The binder covered a patch of loops, flanked by helices and a strand, on a bacterial SpoU-type tRNA/rRNA methyltransferase domain protein. The patch combined an isoleucine, several aromatic rings and exposed backbone with a number of arginines and lysines.

Target sequence: MIEVTIFIMHRHPIYIICNNIRSLYNVGAIFRTSDAANIKKLYLCGITGFPKDDPNWFQTKRIEKTALGATKTVQWEYHRSAKRIVCSLKRKGIKIYVLENTLHAMRYTDCDYSFPCALVLGHETKGVDNKLIKMADEVIKIPMYGTKTSLNVEVAYAIAVYNILDLLRNNFSSRNC

Starting minibinder, 74 residues: QSEFEKFLKELAKEELSPDEAWDKLLEYFYENDPDDEEGYDFLEKFNKYIDDNDDDDPFFNPDGTFNLEAFFAQ

Predicted structure:
């Protein structure tokens, strides 16, 4: 077993910002992926639903259907303003990456990610607000080769965050050799 | 005329900061109309407005409260 002196016993230096995620089932799936990736913190912003302490509250129930308990293991916060969160992270020197299929977006595998980093996810159909895109250090996309123009936001998140993790882990593995 | 418009008019009578109004509007849609896409579009517009403006904006009433009806009408 490789002892991870930097991040496996501690959360990886990756922040996730969900702005205006509409589906509670996507929120729960994002929680589950975030647990698997062992991210630093999940920010749920804007209209994004979030679990409350009351387990009978319908939003908590729907989130838990896909989160499968990850709401108890992932560090997360709710904030009205994703802009304020992005500003705060930038002041801490954290690089901001927006996941959005725009014309000028860089392919997600071509990006040279800096750590700590933050990945911004947006509304399932409207995408990420233009103001957040303008604040990004880089806009990344997952190329689409079929007839569809987008992926489910949780699927896109899982692909993007595990690419980032592979880079992080490979860098440390190479250094240890 | 809609239930949301009635709620908005009653909410506008309160002395609320923009963030307090946000919390109540968000809770309204979560509890009463979770599938109202027009309502969530309004919330997104209101959220952007709060982010982009401050207390000197024309939708802030002189007493410091927020004129939700005027904002909704634009």
């Amino acid at each position: 077993m490789i002892e991870v002196t930097i991040f496996i016993m501690h959360r990886h230096p990756i922040y996730i910002i969900c702005n205006n995620i509409r589906s509670l089932y996507n929120v729960g799936a994002i929680f589950r992926t975030s647990d698997a990736a062992n991210i630093k913190k999940l920010y749920l912003c804007g209209i994004t639903g979030f679990p409350k302490d009351d387990p009978n509250w319908f939003q908590t129930k729907r989130i838990e259907k896909t989160a499968l308990g990850a709401t108890k293991t992932v560090q997360w916060e709710y904030h009205r303003s994703a802009k304020r969160i992005v500003c705060s992270l930038k002041r801490k020197g954290i690089k901001i990456y927006v996941l959005e299929n725009t014309l000028h977006a860089m392919r997600y595998t071509d990006c040279d990610y800096s750590f700590p980093c933050a990945l911004v996810l947006g509304h399932e159909t409207k995408g990420v607000d233009n103001k957040l895109i303008k604040m990004a250090d880089e806009v990344i996309k997952i190329p689409m080769y079929g007839t569809k123009t987008s992926l489910n936001v949780e699927v896109a998140y899982a692909i993007a965050v595990y690419n980032i993790l592979d880079l992080l882990r490979n860098n440390f593995s190479s250094r240890n050799c | 005329q809609s239930e949301f418009e009635k709620f908005l008019k009653e909410l506008a009578k309160e002395e609320l900061s923009p963030d307090e109004a946000w919390d109540k509007l968000l809770e309204y849609f979560y509890e009463n109309d979770p599938d109202d896409e027009e309502g969530y579009d309004f919330l997104e517009k209101f959220n952007k407005y709060i982010d982009d403006n401050d207390d000197d904006d024309p939708f802030f009433n002189p007493d410091g409260t927020f004129n939700l009806e005027a904002f909704f009408a634009q």

The binder met this surface mainly through its second and third helices. Structures and outcomes alike were a computer model's predictions about the interface, not measurements. Each mutant was made from the running best and compared with it, and all changes were to the binder.

The first mutant was Lys48→Arg/Asp51→Glu. Lys48 had formed a salt bridge with target Asp129, while Asp51 had paired with target Arg80 and hydrogen-bonded to Ser81 and Lys83. The mutant scored below the starting design. Arg48 kept its salt bridge but Glu51 lost the link to Arg80, suggesting that the shorter acid placed its charge better.

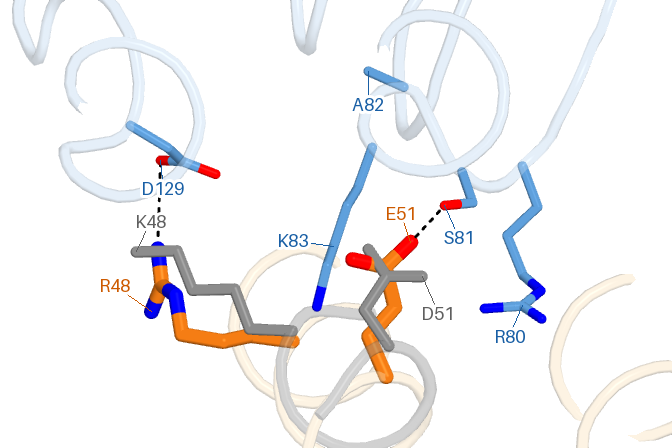
Asp51→Glu and Lys48→Arg beside target Arg80, Ser81, Lys83 and Asp129, with old side chains gray, new ones orange and target residues blue. Throughout, dashed lines are the polar contacts of just the one model drawn; the text follows the consensus of the predictions, so the two can differ.

Glu31→Leu/Glu37→Arg replaced a glutamate that grazed target Trp57 and another that formed a salt bridge with target Arg22. It was predicted to weaken binding greatly. Neither new residue held a contact, and the binder sat differently on the target, plausibly because Arg37 was repelled by Arg22.

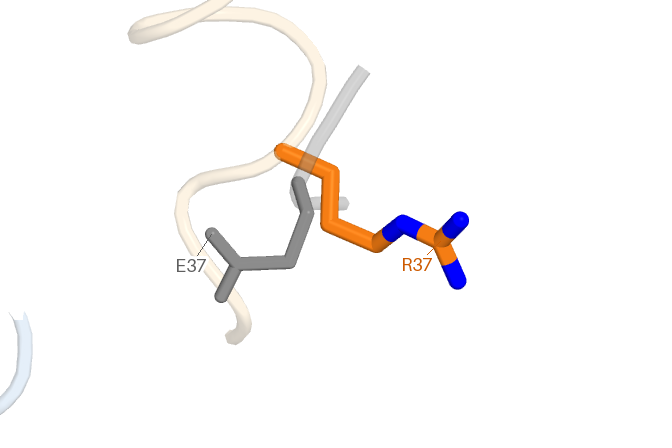
Glu37→Arg, with the old binder superimposed on the new pose.

Next came Trp22→Phe/Pro34→Ile. Trp22 had rested against target Gly46 and Arg80 and hydrogen-bonded to Tyr78, while Pro34 had touched target Phe58 and Arg22. Predicted binding was about unchanged, and the starting design was kept. Ile34 made no lasting contact, and Phe22 preserved the packing without the hydrogen bond, so a nonpolar ring may have mattered more than that bond.

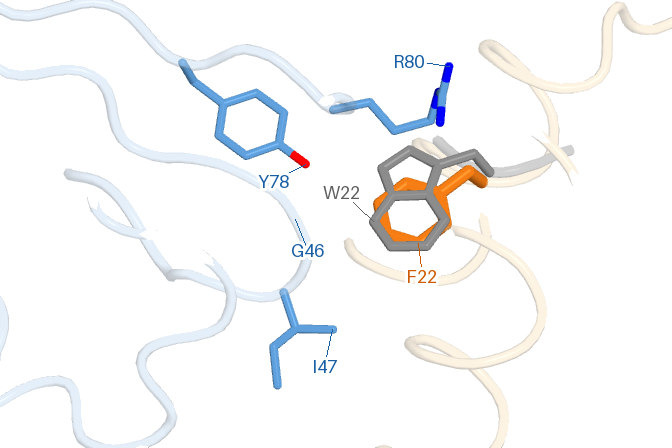
Trp22→Phe beside target Gly46, Ile47, Tyr78 and Arg80.

Trp22→Asn/Asp41→Tyr changed the same tryptophan along with an aspartate paired with target Lys126. This mutant scored far below the running best. The binder could not be placed reliably, so there were no contacts to interpret, though losing a large ring and a complementary charge together was a plausible cause.

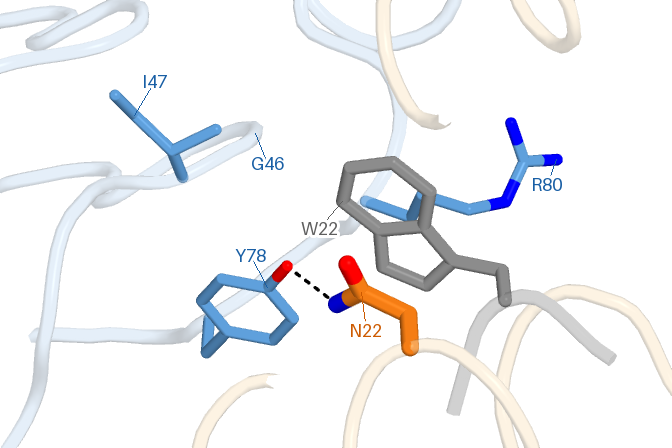
Trp22→Asn with target Gly46, Ile47, Tyr78 and Arg80.

In Trp22→Tyr/Glu31→Phe, the ring against target Gly46 and Arg80 changed together with the glutamate near target Trp57. Binding was predicted to weaken. Tyr22 hydrogen-bonded to the target backbone at Gly46 and Ile47, and Phe31 lay against Trp57. These apparently useful contacts did not explain the decline.

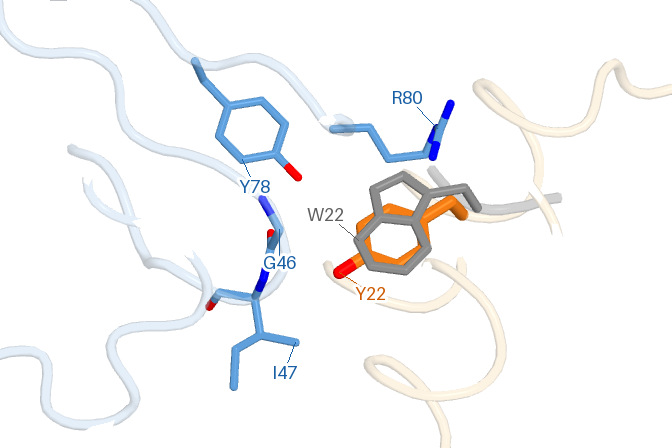
Trp22→Tyr beside target Gly46, Ile47, Tyr78 and Arg80.

Glu31→Phe/Tyr40→Gln repeated the change near target Trp57 and replaced a tyrosine lying across target Arg22 and Ile47. It scored below the running best. Gln40 still touched both and hydrogen-bonded to Arg22, whose salt bridge shifted from binder Glu37 to Asp41. The missing ring may have been costly, but Phe31, again against Trp57, was also a suspect.

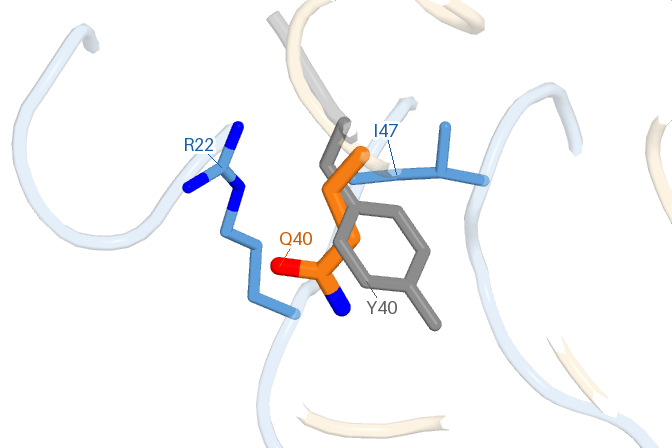
Tyr40→Gln with target Arg22 and Ile47.

Glu37→Arg/Asp52→Asn removed the acids paired with target Arg22 and Lys131, respectively. Predicted binding weakened sharply. Asn52 hydrogen-bonded to Lys131, whereas Arg37 hardly reached Arg22. Both mutants carrying Arg37 had now fared very poorly, pointing to charge repulsion, although neither tested it alone.

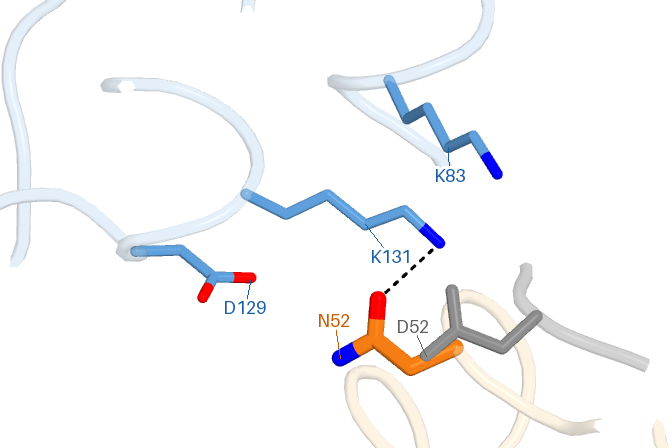
Asp52→Asn near target Lys83, Asp129 and Lys131.

Lys48→Asn/Ile50→Leu altered the lysine paired with target Asp129 and an isoleucine resting on target Arg80. The mutant scored above the starting design and became the running best. Asn48 hydrogen-bonded to target Lys131, and Leu50 stayed on Arg80. On the binder's second helix, Leu26 and Phe29 gained contact with target Ile47, and Glu27 with target Trp57. Shedding a positive charge near Lys131 may have helped, or leucine may have seated the helices better; the two effects could not be separated.

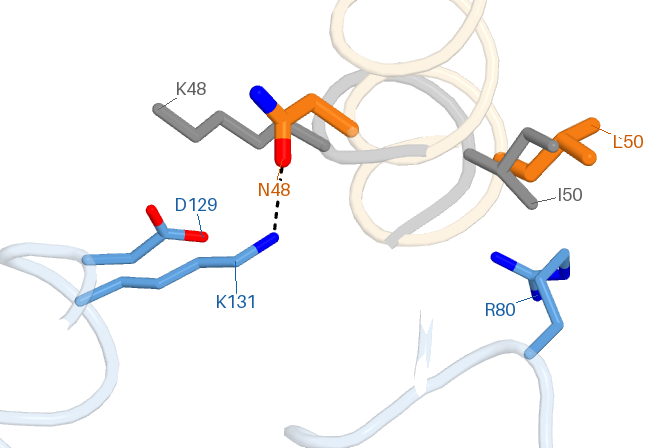
Ile50→Leu and Lys48→Asn with target Arg80, Asp129 and Lys131.

On this new background, Glu31→Asp/Asp36→Ser changed a residue now hydrogen-bonded to target Trp57 and a loop residue that brushed target Arg22. It scored about level with the running best and was not kept. Asp31 retained the hydrogen bond and Ser36 had no regular partner, so little of importance seemed to have changed.

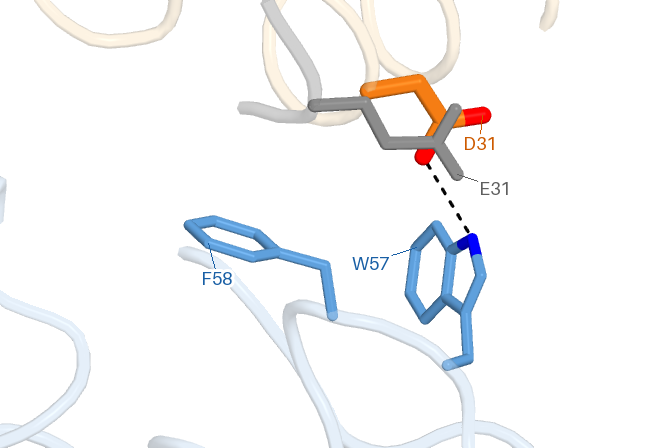
Glu31→Asp beside target Trp57 and Phe58.

Trp22→His/Tyr49→Phe replaced the tryptophan, which now also touched target Ile47, and a tyrosine with no persistent target contact. The pair was predicted to weaken binding. His22 kept target Tyr78 and Arg80 as partners but lost Gly46 and Ile47, while Phe49 remained uninvolved. The smaller, more polar ring probably covered that loop less well.

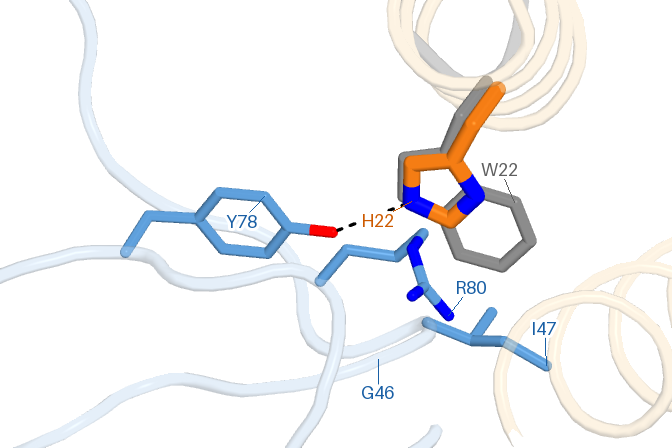
Trp22→His with target Gly46, Ile47, Tyr78 and Arg80.

Asp35→Gln/Asp36→His changed neighboring loop acids that only skimmed target Arg22. The result scored below the running best. The new residues touched Arg22 just as lightly, so their contacts offered no explanation. Less negative charge near the arginine, or an altered loop shape, could have contributed.

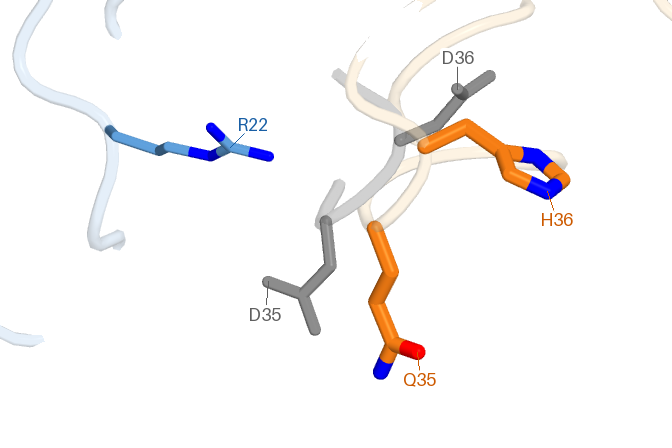
Asp35→Gln and Asp36→His near target Arg22.

Ser17→Lys/Gly39→Ala involved a loop serine and a glycine in the third helix, neither in regular contact with the target. It was predicted to strengthen binding and was carried forward as the running best. The new residues also stayed off the target, although binder Asp52 gained a salt bridge to target Lys83. Alanine favors helices more than glycine does and may have steadied this one, but a contribution from Lys17 could not be excluded.

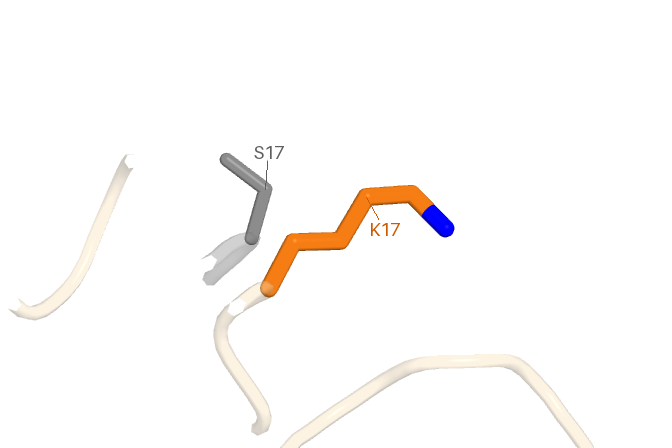
Ser17→Lys on the binder, with no target residue close enough to draw.

Leu43→Tyr/Asn47→Trp changed a leucine lying on target Ile47 and an asparagine hydrogen-bonded to the backbone and side chain of target Arg80. It scored far below the running best. No dependable binding arrangement emerged. The bulky rings may have crowded a closely fitted area while removing the asparagine's hydrogen bonds.

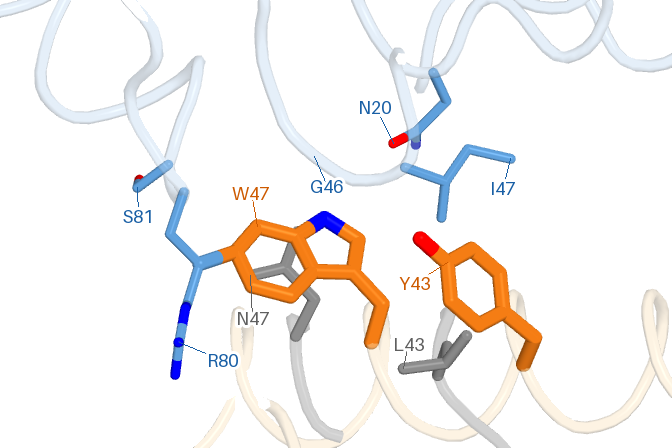
Asn47→Trp and Leu43→Tyr with target Asn20, Gly46, Ile47, Arg80 and Ser81.

Leu26→Tyr/Tyr30→Thr followed. Leu26 had touched target Ile47 and Tyr78, and Tyr30 had hydrogen-bonded to the target backbone at Arg22, Ile47 and Gly49. A large weakening of binding was predicted. Tyr26 kept the leucine's partners and added target Phe50 and Thr48, but Thr30 reached only target Trp57 and Gln59. Threonine was probably too short to replace tyrosine as an anchor to the backbone.

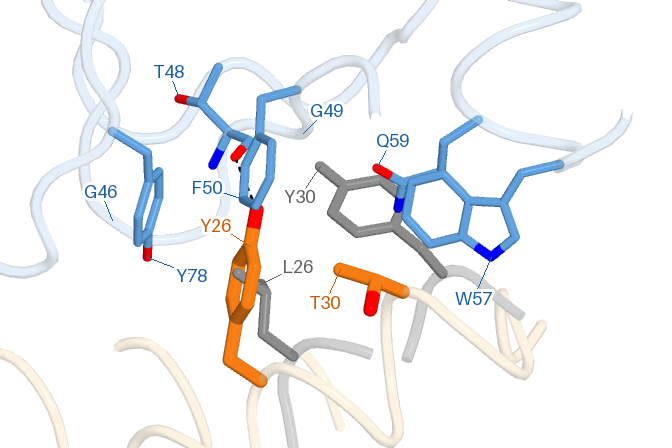
Tyr30→Thr and Leu26→Tyr with target Thr48, Gly49, Phe50, Trp57, Gln59 and Tyr78.

Trp22→His/Glu31→Asp changed the ring covering target Gly46, Ile47 and Arg80 and the acid at the edge of target Trp57. The mutant scored below the running best. His22 touched only Arg80, and Asp31 leaned on Trp57. Because Asp31 had appeared earlier in a neutral pair, histidine was the likelier cause.

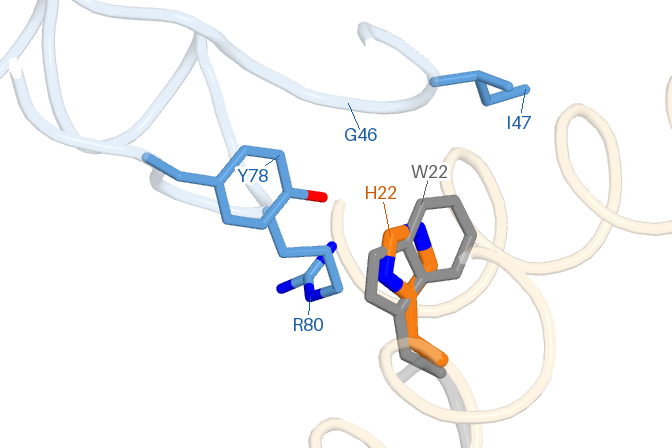
Trp22→His beside target Gly46, Ile47, Tyr78 and Arg80.

Trp22→His/Glu44→Leu combined the same ring change with replacement of a glutamate that paired with target Lys126 but lay close to the like-charged target Asp129. Binding was predicted to weaken. Leu44 settled against target Ile47, while His22 kept target Tyr78 and Arg80 but again left Gly46 and Ile47. Any relief of repulsion apparently failed to offset the smaller ring and the lost salt bridge.

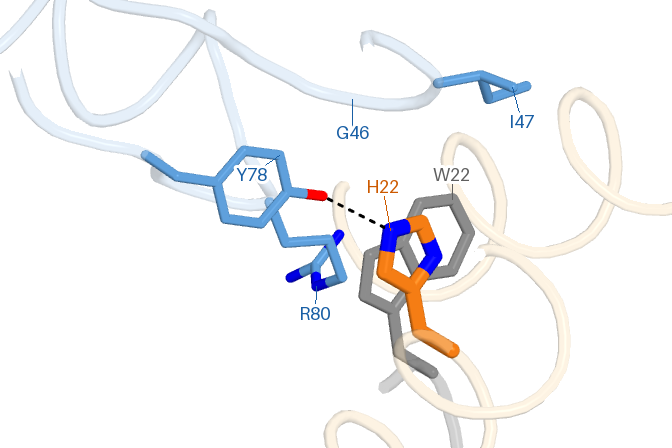
Trp22→His among target Gly46, Ile47, Tyr78 and Arg80.

The best design overall carried Ser17→Lys/Gly39→Ala/Lys48→Asn/Ile50→Leu. It scored far above the start, and its interface was predicted with confidence.

Final sequence: QSEFEKFLKELAKEELKPDEAWDKLLEYFYENDPDDEEAYDFLEKFNNYLDDNDDDDPFFNPDGTFNLEAFFAQ

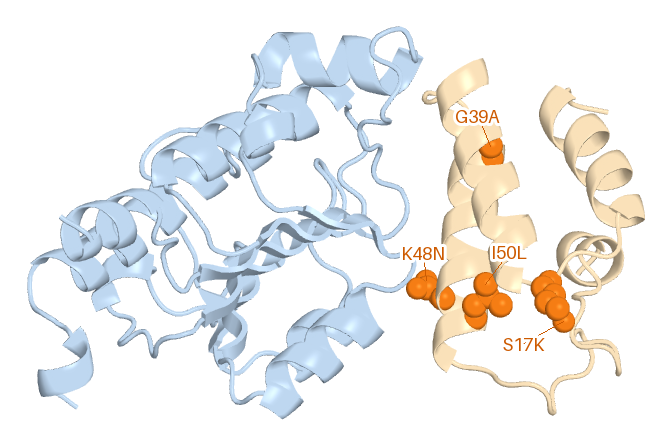
The final complex, with the target pale blue, the binder pale orange and side chains that differ from the start as orange spheres.

Against this target, the predictions favored a nonpolar center around target Ile47, built from binder Trp22, Leu26, Phe29, Tyr40 and Leu43, with Tyr30 hydrogen-bonding to the exposed target backbone. Binder position 22 did best with a large hydrophobic ring: tryptophan was retained and phenylalanine appeared tolerable, whereas mutants with histidine, tyrosine or asparagine all scored lower.

Around that center, they favored acids facing the target's positive charges: binder Glu37 at Arg22, Asp41 and Glu44 at Lys126, Asp19 and Asp51 at Arg80, and Asp52 at Lys83. Binder Asn47 added hydrogen bonds to target Arg80. The gains came from neutral Asn48 together with Leu50, and from Lys17 together with helix-forming Ala39 outside the contact surface.

The predictions argued against a positive charge at binder position 37, a short side chain at 30, bulky rings at 43 and 47, and removal of both loop acids at 35 and 36. Since every change came in a pair, these preferences remained inferences, best supported at positions 22 and 37, where the pattern recurred with different accompanying changes.